The site on this SnoaL-like protein from Actinomycetes poses a problem of mixed chemistry. It is largely helical, with small alanine, valine and threonine side chains that offer little to grip, bordered by charged groups and loop backbone that need polar partners if they are buried. The binder is a nanobody, numbered sequentially along its chain like the target, rather than by an antibody scheme. All structures and binding outcomes here are computed, and none has been checked by experiment.

Target sequence: MTAVADETTRAAILRYLEATGTDPALGHQMFADDAVLEFPQSGERFTGRETILAWRSRYPARVTMTLRRIVGSGDLWVAEGQTRYDGADPMYGVTILEFRDGLVVRETIYGGPPWEAPDWRAPYRDPM

Starting nanobody: QVQLQESGGGLVQAGGSLRLSCAGSGRDSKFSIMAWFRQAPGKEREFVSSIYLKINVTVYRDSVKGRFTIARDNAANAVYLQMNSLKPEDTAVYYCAAADKSDNDLYWGQGTQVTVSS

In silico complex, binder last:
């Protein structure tokens, strides 16, 4: 039922995330022809699967990813995790995927480097 | 109205193979996901396998991984289940199911019997 549909969609998203650095053409099979990729932090937008695939296929560094989780249902999904470029320090990221008719029509990515936990919060926090 | 039709069930000896097929018909419904479920006598219906149709991403119940393969048929809204290395515990009525886009429900076929003799 809905749980099976969500689990199957989650598996599709996982393939996209795992393939983007190694087989971008396979990963982007999930994208609609007119899909849009946005990076709000840089103000960038890329329109069309072919445009998105073109630069992702030319990315100059090897990307590896450690997924924390994929959550969502129906046409709205969020994946969070870490990416590393050529084994460098991780960049933390969140991607928001919006679907229509079983294909991604919009992906929005936020990301950033880690930062030091502030000392004043130490009494309140647990380790992750 | 969505209608699903299974075929390919039957009697087979343990270790044998069987291919089930399922086709969707009716109006121009476009399924995002199709799946196989099964139900043995006296047991609850259980998930077997599913596929994300547009990109062929598949999910399997652990007990059938490596033995069963779900795949998209070239026809729209159609799939098959290739079942290899069958065991008596695979004996069940197998149901095809499909989810429409943005749908909260699965649509079900009538089922096809698979019987694996020891």
């Amino acid at each position: 039922m809905t749980a099976v549909a969500d689990e199957t969609t989650r598996a599709a998203i996982l393939r996209y995330l795992e393939a983007t650095g190694t087989d971008p053409a396979l990963g982007h099979q999930m994208f609609a022809d007119d899909a849009v990729l946005e990076f709000p932090q840089s103000g960038e937008r890329f329109t069309g699967r072919e445009t998105i695939l073109a630069w992702r296929s030319r990315y100059p560094a090897r990307v590896t990813m450690t997924l924390r989780r994929i959550v969502g249902s129906g046409d709205l999904w969020v994946a969070e995790g870490q990416t590393r470029y050529d084994g460098a320090d991780p960049m933390y990221g969140v991607t928001i995927l919006e679907f229509r008719d079983g294909l991604v029509v919009r992906e929005t990515i936020y990301g950033g480097p880690p930062w030091e936990a502030p000392d004043w919060r130490a009494p309140y926090r647990d380790p992750m | 109205q969505v209608q699903l039709q299974e075929s390919g069930g039957g009697l087979v000896q343990a270790g044998g193979s069987l291919r089930l097929s399922c086709a969707g018909s009716g109006r121009d419904s476009k399924f995002s996901i199709m799946a196989w479920f099964r139900q043995a006598p006296g047991k609850e219906r259980e998930f077997v396998s599913s596929i994300y149709l547009k990109i062929n991403v598949t999910v399997y119940r652990d007990s059938v991984k490596g033995r069963f393969t779900i795949a998209r048929d070239n026809a729209a809204n159609a799939v098959y289940l290739q079942m290899n290395s069958l065991k008596p515990e695979d004996t069940a009525v197998y149901y095809c199911a499909a989810a429409d886009k943005s749908d909260n429900d699965l649509y079900w076929g009538q089922g096809t019997q698979v019987t694996v003799s020891s």

Each trial makes substitutions in the template, meaning the best design so far.

Trial 1 changes isoleucine 33 to tryptophan in CDR1 and leucine 106 to isoleucine in CDR3. Predicted affinity falls sharply. In the template, Ile33 rests against target Ala5 and Thr8, and Leu106 against target Met1, but the variant cannot be placed reliably. An indole may be too large so near the helix, though either substitution could be responsible.

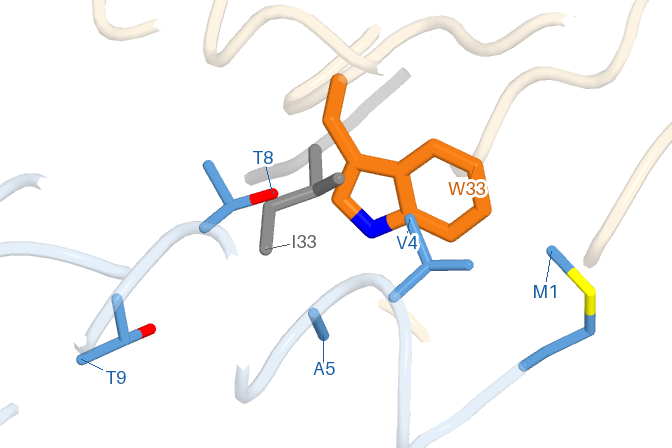
Isoleucine 33 to tryptophan near target Ala5 and Thr8, with the old side chain gray, the new one orange and target residues blue. In every panel, a dashed line is a polar contact in that particular model; some don't hold up in repeat predictions, and the text doesn't count them.

Trial 2 takes lysine 101 to tyrosine, aspartate 103 to arginine and aspartate 105 to arginine, all in CDR3. Predicted affinity rises. Tyr101 lies against target Asp101, which the lysine only grazed. Arg103 turns an idle position into a busy one, touching target Ala5 and Gly74, hydrogen bonding to Thr9 and the Gly74 backbone, and forming a salt bridge with Asp75. Arg105 makes no lasting contact. Swapping acids for bases plausibly suits this acidic neighborhood, and all three substitutions enter the template.

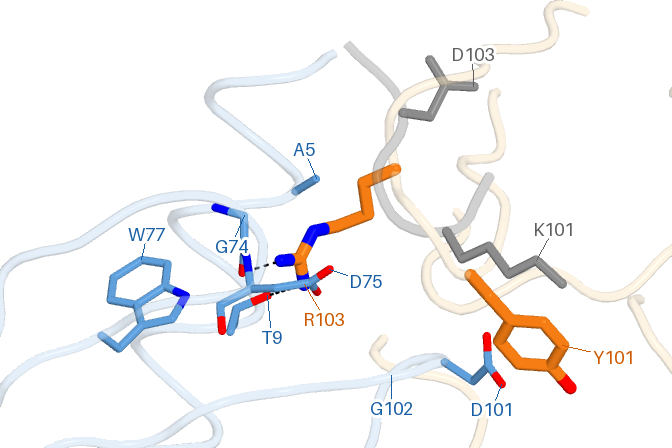
Lysine 101 to tyrosine and aspartate 103 to arginine, with target Thr9, Gly74, Asp75 and Asp101.

Trial 3 combines serine 50 to threonine and tyrosine 52 to valine in CDR2 with alanine 97 to serine in CDR3. This is expected to reduce affinity greatly, and no dependable complex emerges. In the template, Ser50 hydrogen bonds to target Thr8 and Ala97 touches target Met1. Tyr52 spans target Thr8, Thr9, Ala12 and Gly102, hydrogen bonding to that glycine's backbone. Valine has neither the reach nor the hydroxyl to do this.

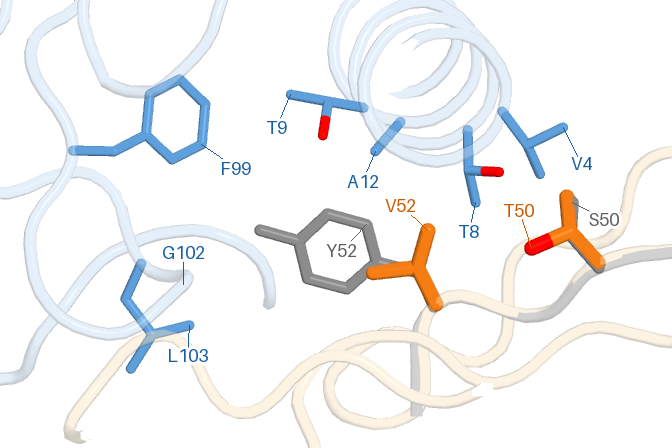
Tyrosine 52 to valine and serine 50 to threonine, overlaid on the template's pose near target Thr8, Ala12 and Gly102.

In trial 4, the substitutions are tyrosine 52 to glycine, tyrosine 101 to leucine and arginine 103 to serine. Predicted affinity falls a long way. Gly52 keeps only a trace of contact with target Thr8, Leu101 merely brushes target Ala5 and Gly102, and Ser103 loses the arginine's whole network. Small gains by binder Val59 and Ala99 apparently cannot make up for three weakened positions.

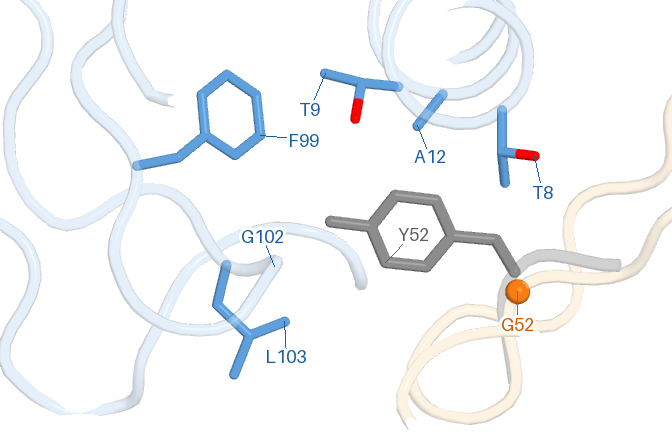
Tyrosine 52 to glycine, with target Thr8, Thr9, Ala12 and Gly102.

Trial 5 pairs asparagine 56 to glutamate in CDR2 with arginine 103 to histidine. The pair is expected to enhance affinity. Glu56 gives up a faint contact with target Arg15, and His103 retains only the contact with target Ala5. The contacts do not explain the gain, but they suggest that the arginine's salt bridge and hydrogen bonds are dispensable. Both substitutions are carried forward.

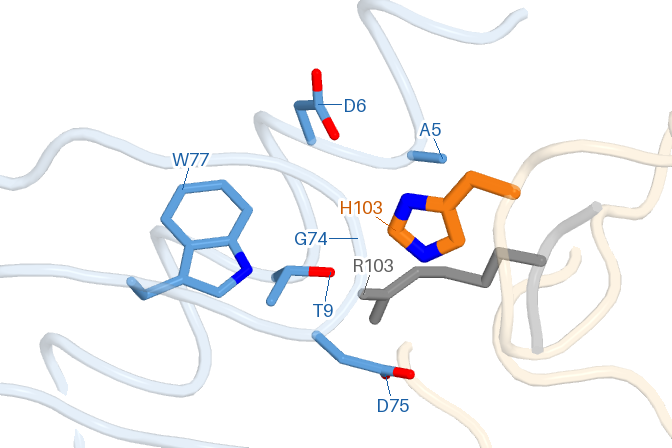
Arginine 103 to histidine, with target Ala5, Thr9, Gly74 and Asp75.

Trial 6 brings isoleucine 51 to leucine, isoleucine 55 to phenylalanine and tyrosine 101 to arginine. Predicted affinity is essentially unchanged. Position 51 skims target Thr8 either way. Phe55, in CDR2, keeps target Gln29 and Met30, adding Leu103 and a backbone hydrogen bond to Arg15. Arg101 holds target Asp101 but loses Gly102. Gains and losses may cancel, and the template stays.

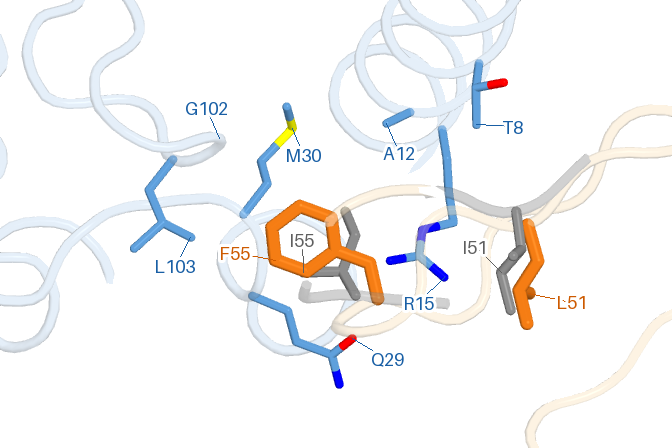
Isoleucine 55 to phenylalanine and isoleucine 51 to leucine, with target Thr8, Arg15, Gln29, Met30 and Leu103.

Trial 7 changes tyrosine 52 to aspartate, alanine 99 to valine and tyrosine 101 to phenylalanine. A large fall in predicted affinity follows, with no trustworthy binding geometry. Ala99 had only skimmed target Ala5, and Phe101 preserves the ring that lay on target Asp101 and Gly102. Asp52 is the likelier cause, since it replaces a broad aromatic contact with a short, charged group that is costly to bury.

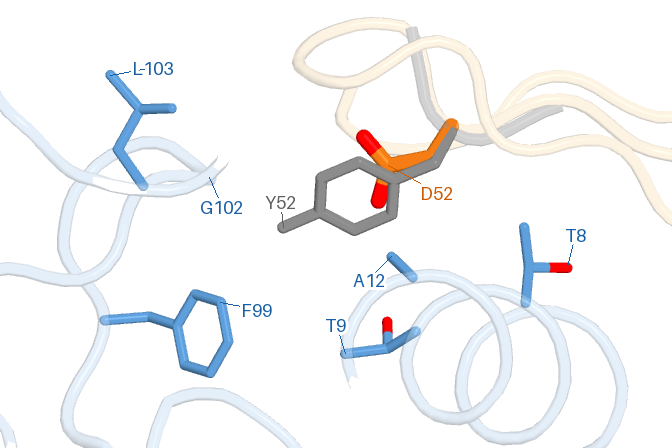
Tyrosine 52 to aspartate, overlaid on the template's pose near target Thr8, Thr9, Ala12 and Gly102.

Trial 8 introduces serine 29 to valine in CDR1, valine 57 to methionine in CDR2 and leucine 106 to aspartate. Predicted affinity rises. Binder position 29 stays clear of the target. The longer Met57 trades target Ala11 and Ala12 for Gln29 and Met30 while keeping Arg15. Where Leu106 hardly reached target Thr2, Asp106 hydrogen bonds to it and to the backbone of Ala3 and Val4, and nestles against Thr2 and Val4. A carboxylate suits the start of a helix, where backbone NH groups lack partners, so this looks like helix capping.

The binding pose also moves. Framework Phe37 and Phe47 pick up target Glu7, and Phe47 exchanges target Val4 for Ala11, while Tyr52 lets go of target Thr9 and Lys54 of target Leu103. All three substitutions join the template, their individual shares unresolved.

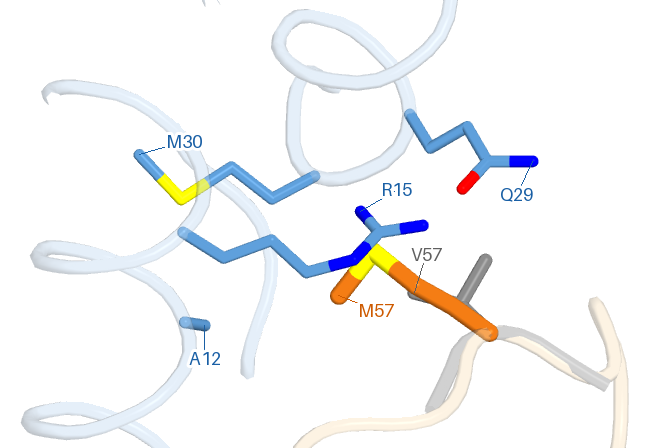
Valine 57 to methionine, with the old binder overlaid on the new pose near target Arg15, Gln29 and Met30.

Trial 9 tries methionine 57 to phenylalanine, alanine 99 to valine and asparagine 104 to lysine. Predicted affinity falls. Phe57 adds target Ala12 and Val99 adds target Ala5, but Lys104, in CDR3, only grazes target Thr2, whereas the asparagine touched Met1 and hydrogen bonded to its backbone. That polar anchor may be worth more than the extra nonpolar contact.

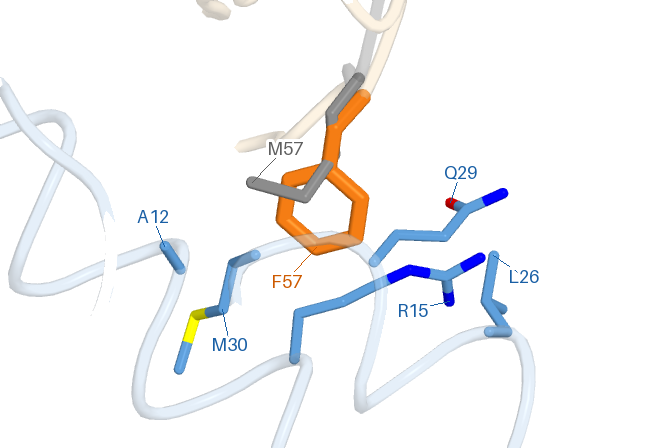
Methionine 57 to phenylalanine, with target Ala12, Arg15, Gln29 and Met30.

Trial 10 stays within CDR2: serine 50 to arginine, threonine 58 to serine and valine 59 to isoleucine. These are expected to reduce affinity severely, and the binder's placement becomes uncertain. Thr58 bonds to target Arg15 through its backbone and Val59 covers target Ala11 and Ala12, roles their similar replacements could plausibly fill. Arginine is much harder to accommodate where Ser50 sits against target Thr8.

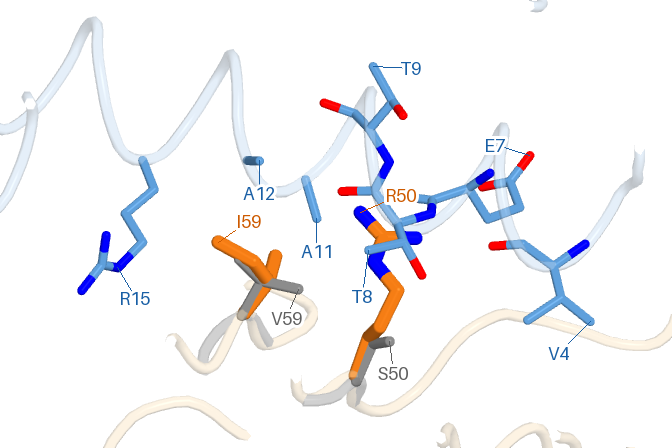
Valine 59 to isoleucine and serine 50 to arginine, overlaid on the template's pose near target Thr8, Ala11 and Ala12.

Trial 11 changes threonine 58 to valine and tyrosine 101 to phenylalanine. Predicted affinity holds about steady. Val58 keeps the hydrogen bond to target Arg15, as a backbone interaction allows. Phe101 still covers target Asp101 and Gly102, exchanging Ala5 for Met1. Neither hydroxyl seems essential, and the template is retained.

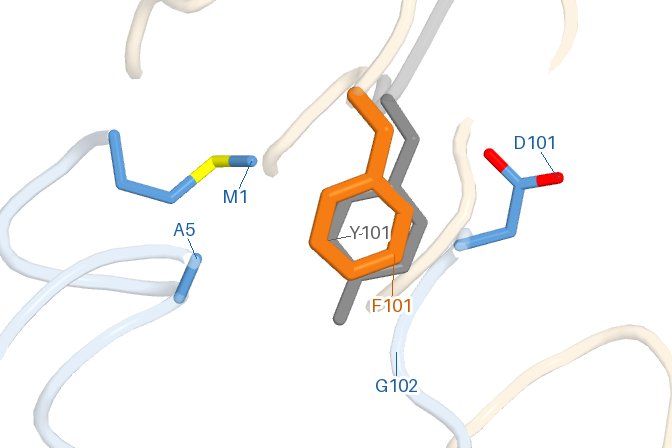
Tyrosine 101 to phenylalanine, with target Met1, Ala5, Asp101 and Gly102.

With serine 50 to leucine and tyrosine 101 to histidine in trial 12, predicted affinity falls steeply. Leu50 touches target Thr8 but cannot hydrogen bond to it, and His101 loses target Ala5. Although Val59 gains target Arg15, Phe37 parts from target Val4, Phe47 from Glu7 and Tyr52 from Thr8. This pattern suggests that the leucine wedges the surfaces apart.

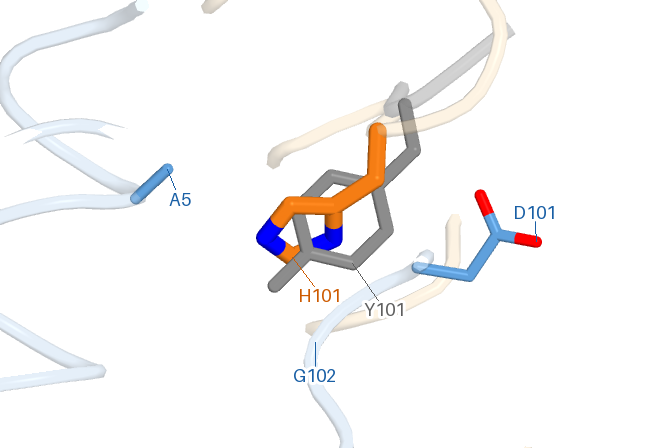
Tyrosine 101 to histidine, with target Ala5, Asp101 and Gly102.

Trial 13 combines alanine 35 to arginine in CDR1 with serine 50 to isoleucine. The expected result is a major reduction in affinity, with no well-defined complex. Ala35 lies just within reach of target Val4, and Ser50 bonds to target Thr8. Both replacements probably crowd the helix, and isoleucine also removes the hydroxyl.

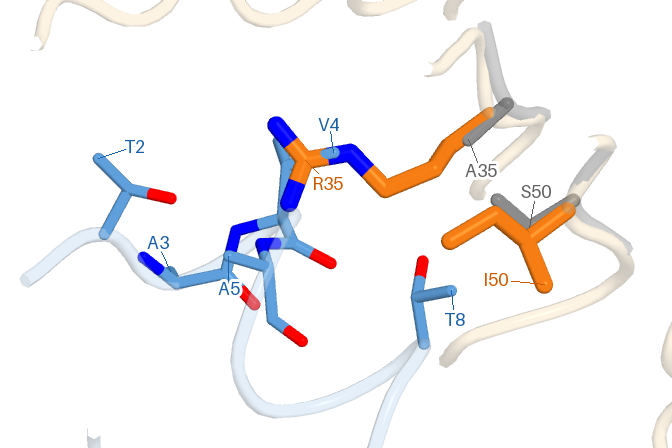
Serine 50 to isoleucine and alanine 35 to arginine, overlaid on the template's pose near target Val4 and Thr8.

Trial 14 takes isoleucine 33 to proline, valine 59 to glycine and tyrosine 101 to serine. Predicted affinity falls heavily. Pro33 still meets target Thr8, but Gly59 loses target Ala12 and scarcely reaches Ala11, and Ser101 abandons target Ala5, Asp101 and Gly102 for Met1. The hydrogen bond from Ser50 to target Thr8 also disappears amid other rearrangements. Stripping away side-chain surface seems to loosen the wider fit.

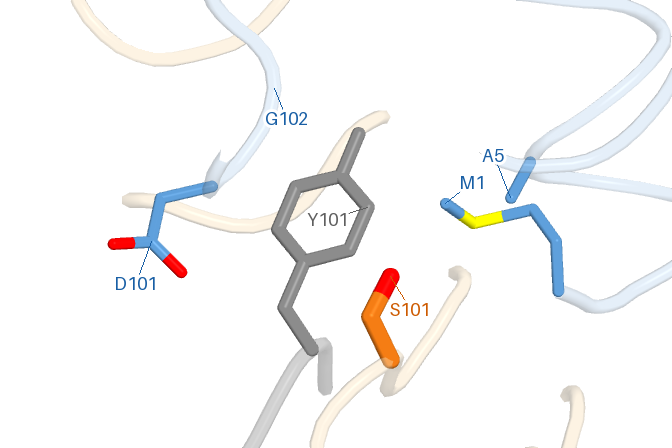
Tyrosine 101 to serine, with target Met1, Ala5, Asp101 and Gly102.

Trial 15 makes the substitutions serine 50 to tyrosine, isoleucine 55 to proline and asparagine 104 to arginine. They are expected to reduce affinity drastically, leaving no credible binding mode. Ile55 has only marginal contact with target Gln29 and Leu103, though proline could distort its loop. The other two replace residues that hydrogen bond to target Thr8 and Met1, and tyrosine's hydroxyl probably sits too far out to stand in for serine's.

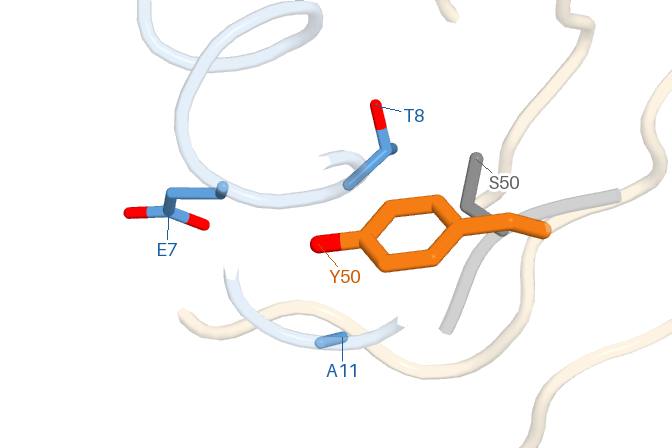
Serine 50 to tyrosine, with target Glu7, Thr8 and Ala11.

Trial 16 changes serine 50 to asparagine, methionine 57 to phenylalanine and asparagine 104 to glycine. Predicted affinity is far lower, and the modelled arrangement is unreliable. Gly104 has no side chain to offer target Met1, and Phe57 puts a rigid ring by target Arg15, Gln29 and Met30. Asn50 can hydrogen bond in principle, so polarity alone may not suffice beside target Thr8.

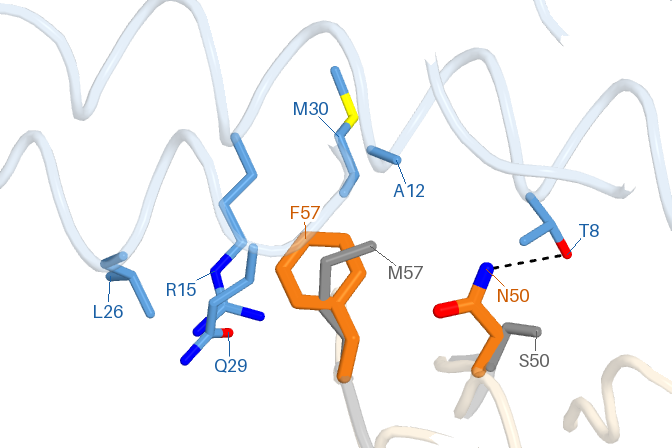
Methionine 57 to phenylalanine and serine 50 to asparagine, with target Thr8, Arg15, Gln29 and Met30.

In trial 17, the changes are alanine 35 to tryptophan, methionine 57 to histidine and alanine 98 to phenylalanine. Predicted affinity falls markedly, and the binder finds no convincing position. Both alanines just reach target Val4, so large rings there could obstruct the helix or disturb the nanobody's fold. His57 may also match methionine's contacts with target Arg15, Gln29 and Met30 poorly.

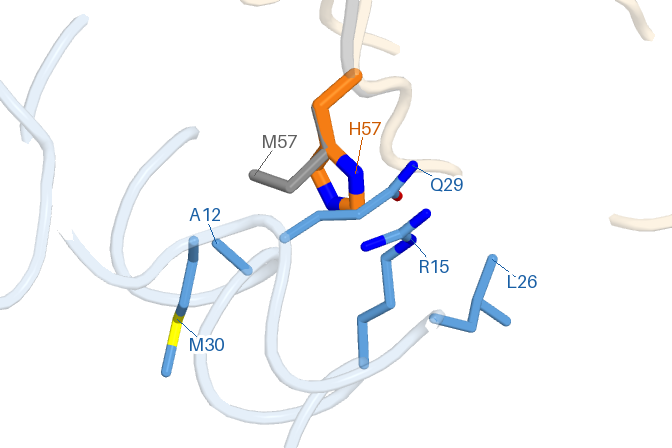
Methionine 57 to histidine, overlaid on the template's pose near target Arg15, Gln29 and Met30.

Trial 18 combines serine 50 to leucine, methionine 57 to tyrosine and asparagine 104 to tyrosine. This set is expected to reduce affinity substantially, and its complex cannot be modelled with confidence. Bulkier side chains replace the partners of target Thr8, Met30 and Met1 at once. Leu50, also present in trial 12, is a reasonable suspect but is not isolated.

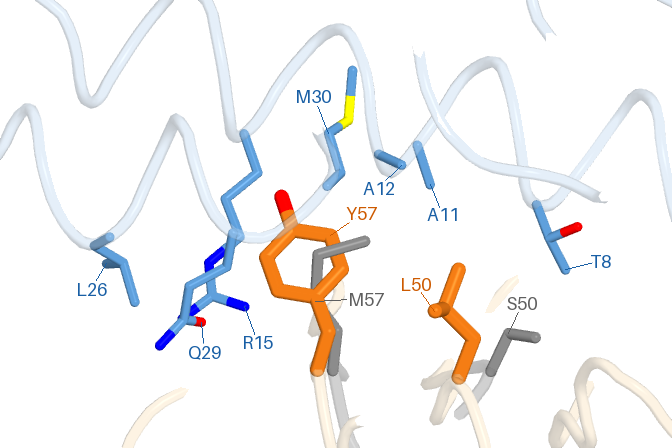
Methionine 57 to tyrosine and serine 50 to leucine, with target Thr8, Arg15, Gln29 and Met30.

The best design overall is the template from trial 8, with a confidently modelled interface and far higher predicted affinity than the start. It carries the substituted residues Val29, Glu56, Met57, Tyr101, His103, Arg105 and Asp106.

Final nanobody: QVQLQESGGGLVQAGGSLRLSCAGSGRDVKFSIMAWFRQAPGKEREFVSSIYLKIEMTVYRDSVKGRFTIARDNAANAVYLQMNSLKPEDTAVYYCAAADYSHNRDYWGQGTQVTVSS

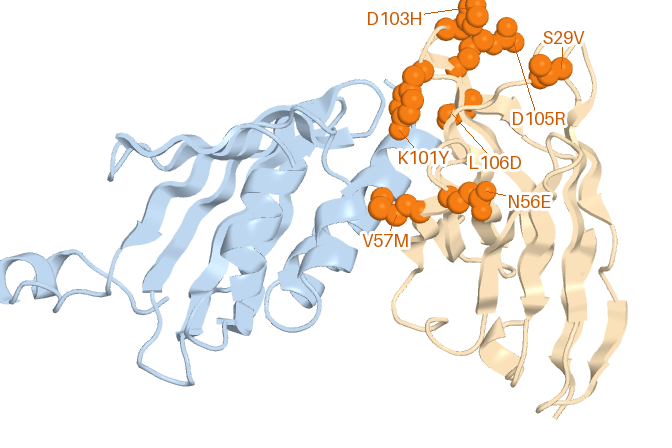
The whole final complex, with the target pale blue, the binder pale orange and the side chains that differ from the start as orange spheres.

The predictions favor a binder that cradles the target's first helix and secures its start with short polar side chains. Binder Asp106 bonds to target Thr2 and the Ala3 and Val4 backbone, Asn104 to the Met1 backbone, and Ser50 to Thr8. Ile33, Phe37, Phe47, Val59, Ala99 and Trp108 supply nonpolar cover along the helix. Tyr52 bridges target Thr8 and Gly102, flexible Met57 reaches target Arg15, Gln29 and Met30, and position 58 contributes its backbone. At binder position 101, tyrosine or phenylalanine suits target Asp101 and Gly102, with arginine tolerated in one combination. Framework Lys65 forms a salt bridge with target Glu18, although binder Asp62 puts a like charge nearby.

The predictions disfavor enlarging Ser50, even to threonine, shrinking Tyr52, replacing Asn104, adding bulk at Ala35 or putting a ring at position 57. Every variant with one of these changes has lower predicted affinity, but each carries other substitutions too, so these are recurring patterns rather than isolated effects.